A minibinder for ribosomal protein bS20

A protein surface crowded with lysine and arginine poses a chemical problem: its side chains are flexible and well solvated, and a binder has to make up for the water it displaces from their charges. Here that surface belongs to small ribosomal subunit protein bS20 from unclassified Candidatus Melainabacteria.

Target sequence: MPRLKSAIKRVKTSERNRLNNLVYKTQIKTITKKVIDLVEKKDEKSATKAASEAFTLIDRAATKKVIHLNNAARKKSRISRWLKKLAPNKP

Starting binder, 87 residues in three helices: SIEEEIVVYSNKILIILLKIYGDKYDEYEDELDDLMDEVSDLVFEIEELEKEGGDEEEIEELKERLEIVHNELMERIEEVVYELLNQ

Folding the sequences together gives this model.
């Protein structure tokens, strides 16, 4: 009973982590959709800028263990492939 | 852990599909990405509770959900592969 303070702390910390992770995941989805939309509009300059922001966000999420490194690699590969649809400046 | 191996293995399959099928994979990618995220989220939650010595009943419930979502992902991957092979 009084030894439950560490359990209570773990519950609060877990919920704060869950909410923080949701923010990251929502931001990653939002920026990824933005990249795709800009690619579809053929706005290369804006798409490239959005992709750079997405890579930074995805890397940060992986570092903070919000997403697995393998998920991060896959999400970045998705963005890179979409960028290549605009201008194959590097194969 | 077995749960971590699920995340690694499933991501490798999706990356292979992307490399093989390229633009043909585009229409499936968002759906498979969402399923993969659900799988990895459950794995993270299970690992966190196991490290903290969390409630065993809660851990088992999460493992059951992981099995369900992982099966959904694998079934959908199989369907996508069949569709792409038959194009």
């Amino acid at each position: 009973m009084p030894r439950l303070k560490s359990a209570i702390k773990r519950v609060k910390t877990s919920e704060r982590n869950r909410l923080n992770n949701l923010v990251y995941k929502t931001q990653i989805k939002t920026i990824t959709k933005k990249v795709i939309d800009l690619v579809e509009k053929k706005d290369e300059k804006s798409a490239t800028k959005a992709a750079s922001e997405a890579f930074t966000l995805i890397d940060r999420a992986a570092t903070k263990k919000v997403i697995h490194l393998n998920n991060a690699a896959r999400k970045k590969s998705r963005i890179s492939r979409w960028l290549k649809k605009l201008a194959p400046n590097k194969p | 852990s077995i749960e971590e191996e699920i995340v690694v293995y499933s991501n490798k399959i999706l990356i292979i599909l992307l490399k093989i099928y390229g633009d043909k994979y585009d229409e499936y990618e968002d759906e498979l990405d969402d399923l993969m995220d659900e799988v990895s989220d459950l794995v993270f939650e299970i690992e966190e509770l196991e490290k903290e010595g969390g409630d065993e009943e809660e851990i088992e419930e999460l493992k059951e959900r992981l099995e369900i979502v992982h099966n959904e992902l694998m079934e959908r991957i199989e369907e996508v592969v069949y569709e792409l092979l038959n194009q």

All structures and binding outcomes described here are computed predictions, not measurements. Each step mutates the baseline, meaning the best design so far.

Step 1 is D26E+E72K. Binder Asp26, on helix 2, pairs with target Arg81 and Lys85 and rests against Trp82, while Glu72, on helix 3, has no stable contact. The double mutant ranks better and becomes the baseline. Glu26 pairs with target Arg78 instead and adds a hydrogen bond to Trp82, and Lys72 stays uninvolved. Glutamate's reach may be the reason, but neither mutation is tested alone.

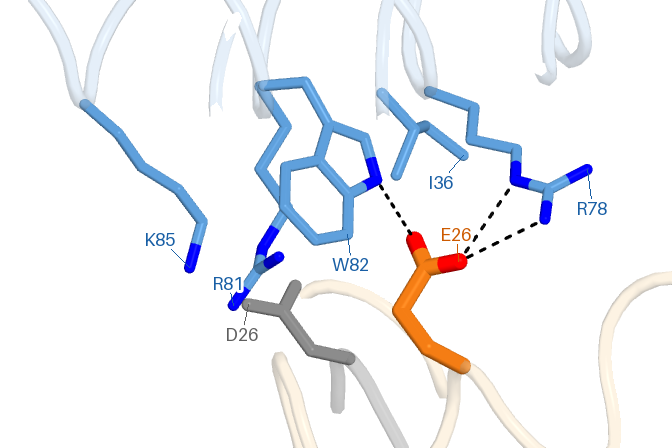
D26E, with the old side chain gray, the new one orange and target residues, including Arg78 and Trp82, blue. These views use one predicted model apiece and draw its polar contacts as dashes; the text follows the consensus of the predictions, so the two can differ.

Step 2, E26Y, replaces the glutamate that now links target Arg78 and Trp82. It is predicted to weaken binding. Tyrosine still lies against Trp82 but makes neither the salt bridge nor the hydrogen bond, suggesting that packing alone is worth less here.

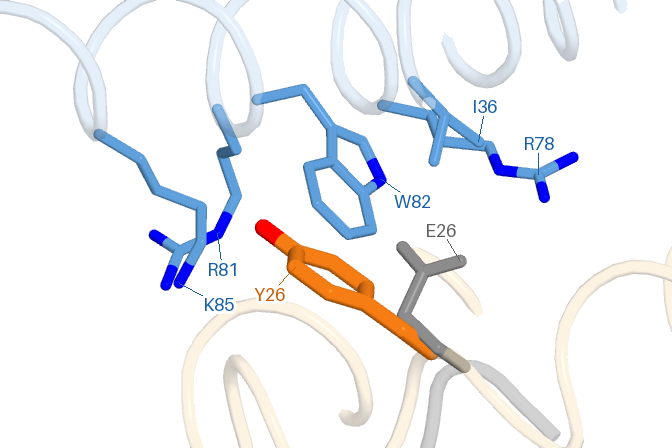
E26Y beside target Arg78, Arg81 and Trp82.

In step 3, S40D changes a helix 2 serine that hydrogen bonds to target Asn71. Predicted binding strengthens, and the mutation is kept. Asp40 retains that bond, adds one to the backbone of target His68, and fits against Ile67, His68 and Asn71. This hold on the target's loop apparently outweighs the loss of binder Glu4's contacts with His68 and binder Asn11's hydrogen bond to Asn71.

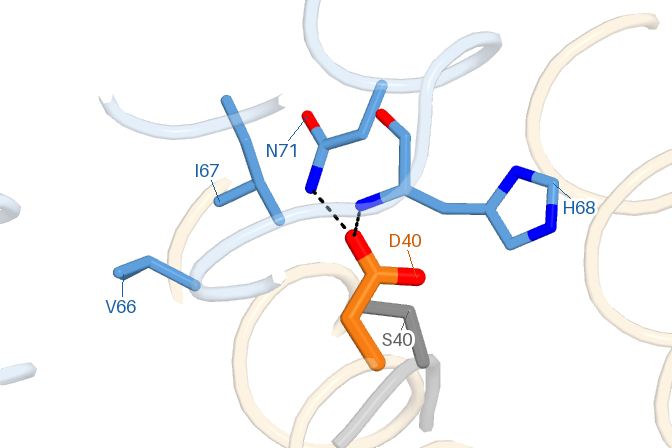
S40D with target Ile67, His68 and Asn71.

Step 4, D40I, puts a branched hydrocarbon where that aspartate bonds to target His68 and Asn71. The design ranks far worse. Ile40 touches both residues, but its side chain cannot hydrogen bond, so it probably covers polar groups without giving them a partner.

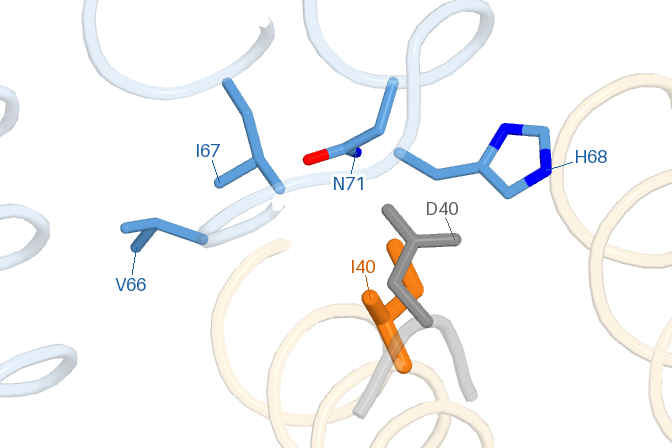
D40I next to target His68 and Asn71.

Step 5 is F44E+E45D, on helix 2. Binder Phe44 lies across target Lys65, Ile67 and His68, whereas Glu45 only grazes Ser14. Together the mutations are predicted to weaken binding greatly. Glu44 just brushes Lys65, and Asp45 has no lasting contact. Losing the ring's packing is the likelier cause, though the two effects are not separated.

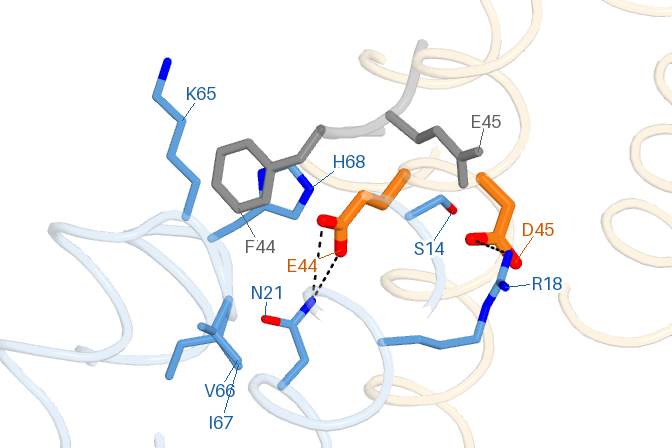
F44E+E45D with target Ser14, Lys65, Ile67 and His68.

Step 6, I15M, alters a helix 1 isoleucine resting on target Arg74. The ranking hardly moves, and the baseline stands. Methionine keeps that contact and reaches target Ser77, while binder Met36 comes away from Arg74, perhaps an even trade.

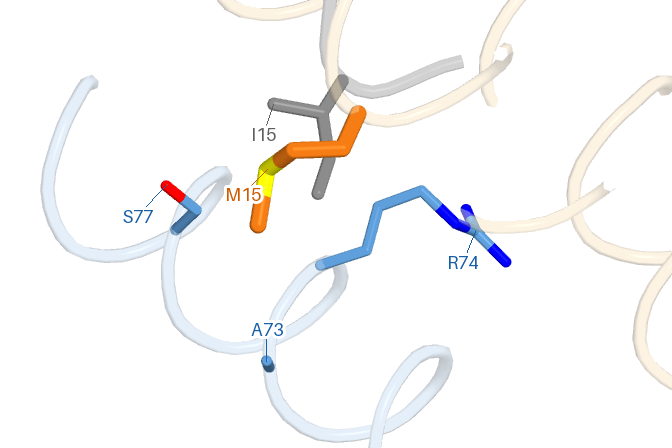
I15M near target Ala73, Arg74 and Ser77.

Step 7, D40E, lengthens the binder aspartate seated against target Ile67, His68 and Asn71. This variant ranks worse. Glutamate preserves the charge and hydrogen bonds but loses contact with Ile67, and binder Met36 leaves target Arg74. The shorter acid seems to fit the loop more closely.

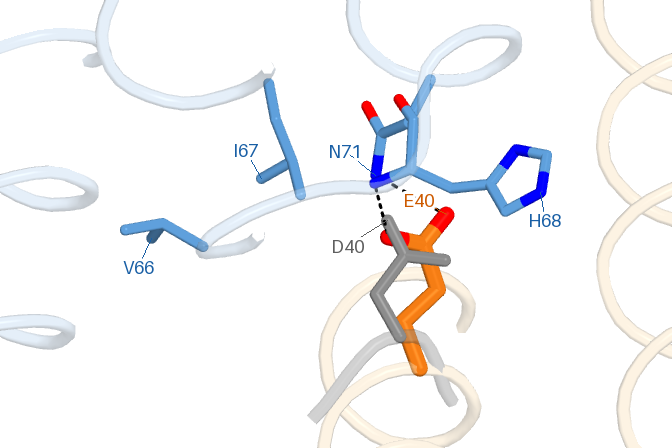
D40E alongside target Ile67, His68 and Asn71.

In step 8, L18K replaces a helix 1 leucine that leans on target Arg78 and Arg81. Predicted binding weakens sharply. Lys18 merely skims target Ser77, the binder shifts position, and its Val7, Asn11 and Leu14 all lose packing contacts. The nearby arginines plausibly repel the added positive charge.

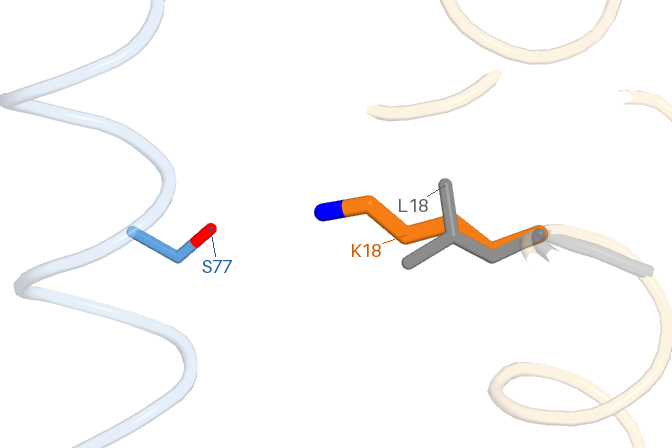
L18K near target Ser77, with the old binder superimposed on the new pose.

Step 9 is N11Y+D23E. On helix 1, Asn11 touches target Asn70 and Asn71 and hydrogen bonds to Arg74; on helix 2, Asp23 pairs with target Arg81 and Lys85. The result ranks far worse. Tyr11 only rests on Arg74, Glu23 keeps only Lys85, and binder Leu14, Ile15 and Leu18 lose arginine contacts. The bulky ring may pry helix 1 away, although either mutation could contribute.

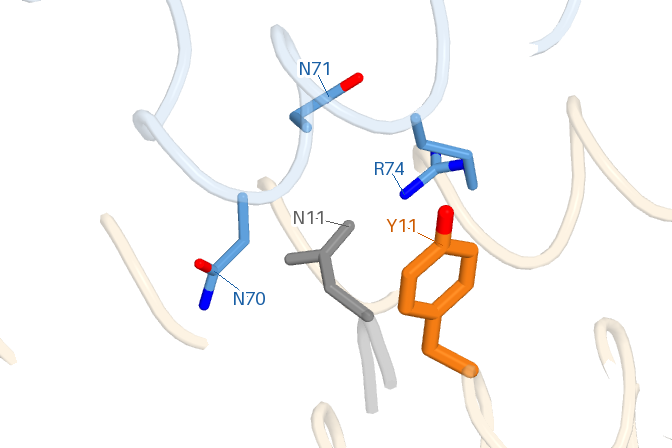
N11Y with target Asn70, Asn71 and Arg74.

Step 10 is L18Y+D37E. Binder Leu18 contacts target Arg78 and Arg81, and Asp37, on helix 2, touches target Lys25, hydrogen bonds to Asn71 and pairs with Lys75. The combination is predicted to weaken binding. Tyr18 hydrogen bonds to Arg81 but gives up Arg78, while Glu37 gains target Ile67 but loses the Asn71 bond. Either loss might account for the decline.

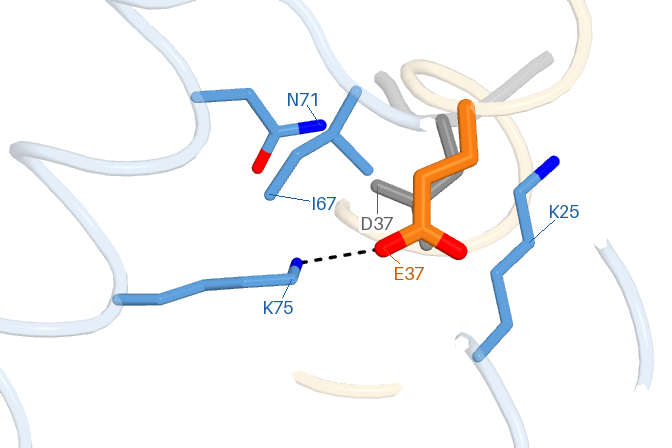
D37E among target Lys25, Ile67, Asn71 and Lys75.

Step 11, E45F, swaps the binder glutamate that grazes target Ser14 for an aromatic residue. It ranks worse than the baseline. Phe45 makes the same marginal contact, which does little to explain the result. Removing a negative charge near a basic target may matter, as may the packing lost by binder Met36 and Asp40.

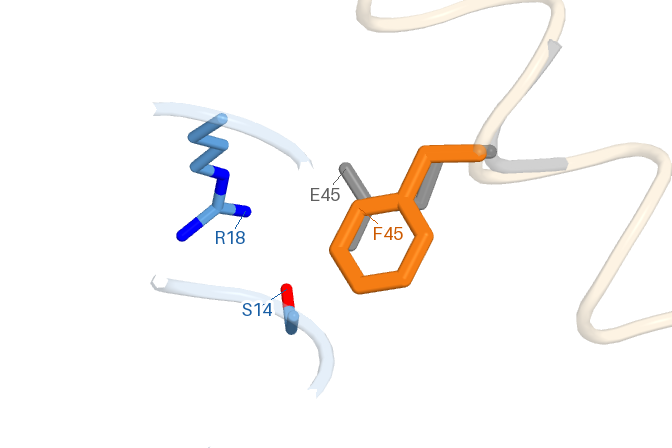
E45F near target Ser14 and Arg18.

In step 12, K51H changes a helix 2 lysine lying close to the like charge of target Lys65. Predicted binding is about the same, so lysine stays. His51 makes no persistent contact, and any repulsion it relieves is probably minor.

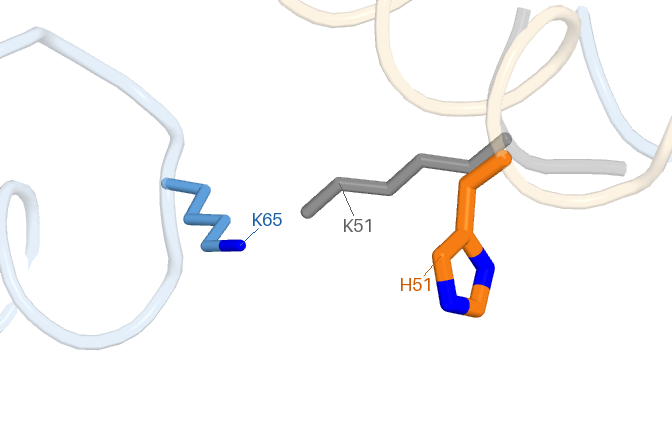
K51H and target Lys65.

Step 13, L14I, exchanges a helix 1 leucine on target Arg74 for its isomer. The mutant ranks worse. Ile14 still meets Arg74, but binder Asn11, Ile15 and Leu18 lose packing against target Asn71, Arg74 and Arg78, respectively. Branching nearer the backbone may disturb how the helix sits.

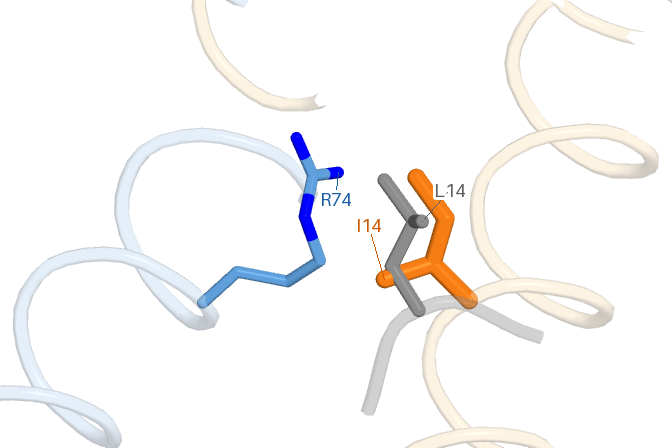
L14I against target Arg74.

Step 14, E29Y, replaces a helix 2 glutamate that in the baseline pairs with target Arg74 and lies against Arg78. The mutation is predicted to strengthen binding and is carried forward. Tyr29 hydrogen bonds to Arg74 and maintains the Arg78 contact. Its ring may offer arginine a broader surface while its hydroxyl preserves a polar link.

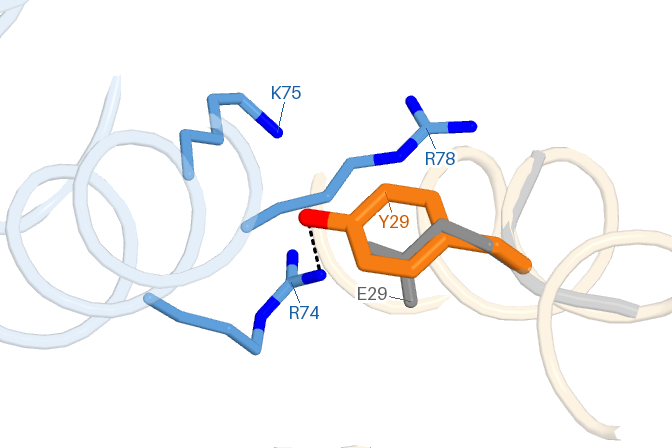
E29Y with target Arg74, Lys75 and Arg78.

Step 15, R65E, reverses a charge on binder helix 3, at a position with no stable target contact. The design ranks about level and is not adopted. Glu65 also finds no partner, and new contacts from binder Asp41 and Glu45 to target Arg18, Asn21 and Ser14 bring no evident benefit.

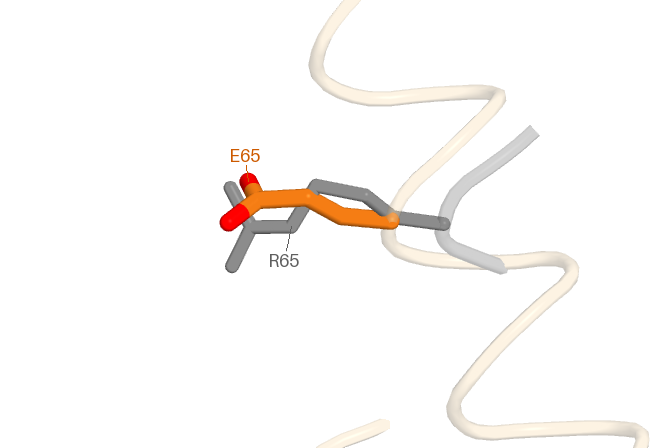
R65E, with no target residue near enough to draw.

Step 16, L85K, puts a charge in place of a helix 3 leucine that does not engage the target. Predicted binding is essentially unchanged, and the baseline is retained. The new lysine likewise has no regular contact, which probably explains its lack of effect.

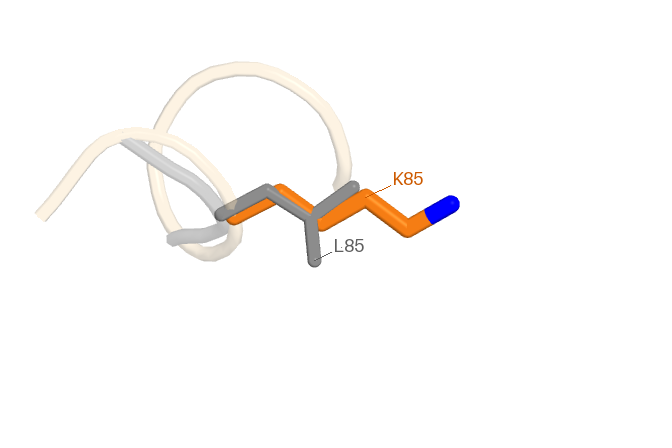
L85K, with no target residue within drawing range.

The best design is the one from step 14, carrying D26E+E29Y+S40D+E72K. It ranks far better than the starting binder, and its interface is predicted with confidence.

Final sequence: SIEEEIVVYSNKILIILLKIYGDKYEEYYDELDDLMDEVDDLVFEIEELEKEGGDEEEIEELKERLEIVHNKLMERIEEVVYELLNQ

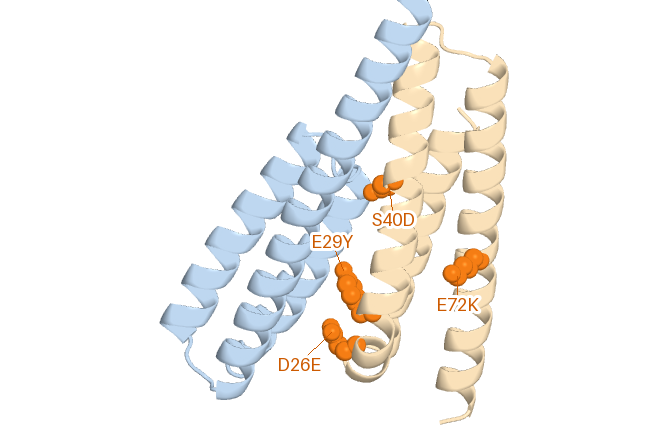
The final complex, with the target pale blue, the binder pale orange and side chains that differ from the start as orange spheres.

The predictions favor an acidic face on binder helix 2, where Asp23, Glu26, Asp30, Asp33, Asp34, Asp37 and Asp41 pair with the target's lysines and arginines. Fit matters alongside charge. Binder position 40 does better with aspartate than with serine, glutamate or isoleucine, position 26 prefers glutamate to tyrosine, and position 29 prefers tyrosine to glutamate.

They also favor keeping binder Phe44 against the target loop from Lys65 to His68 and a small polar residue at position 11, though both inferences rest on double mutants. Along the target's arginines, helix 1 is best served by nonpolar side chains: leucine at 14 and 18, and isoleucine or methionine at 15. The changes to avoid, by these predictions, are a positive charge at 18, branching near the backbone at 14, a hydrocarbon at 40 and phenylalanine in place of the acid at 45.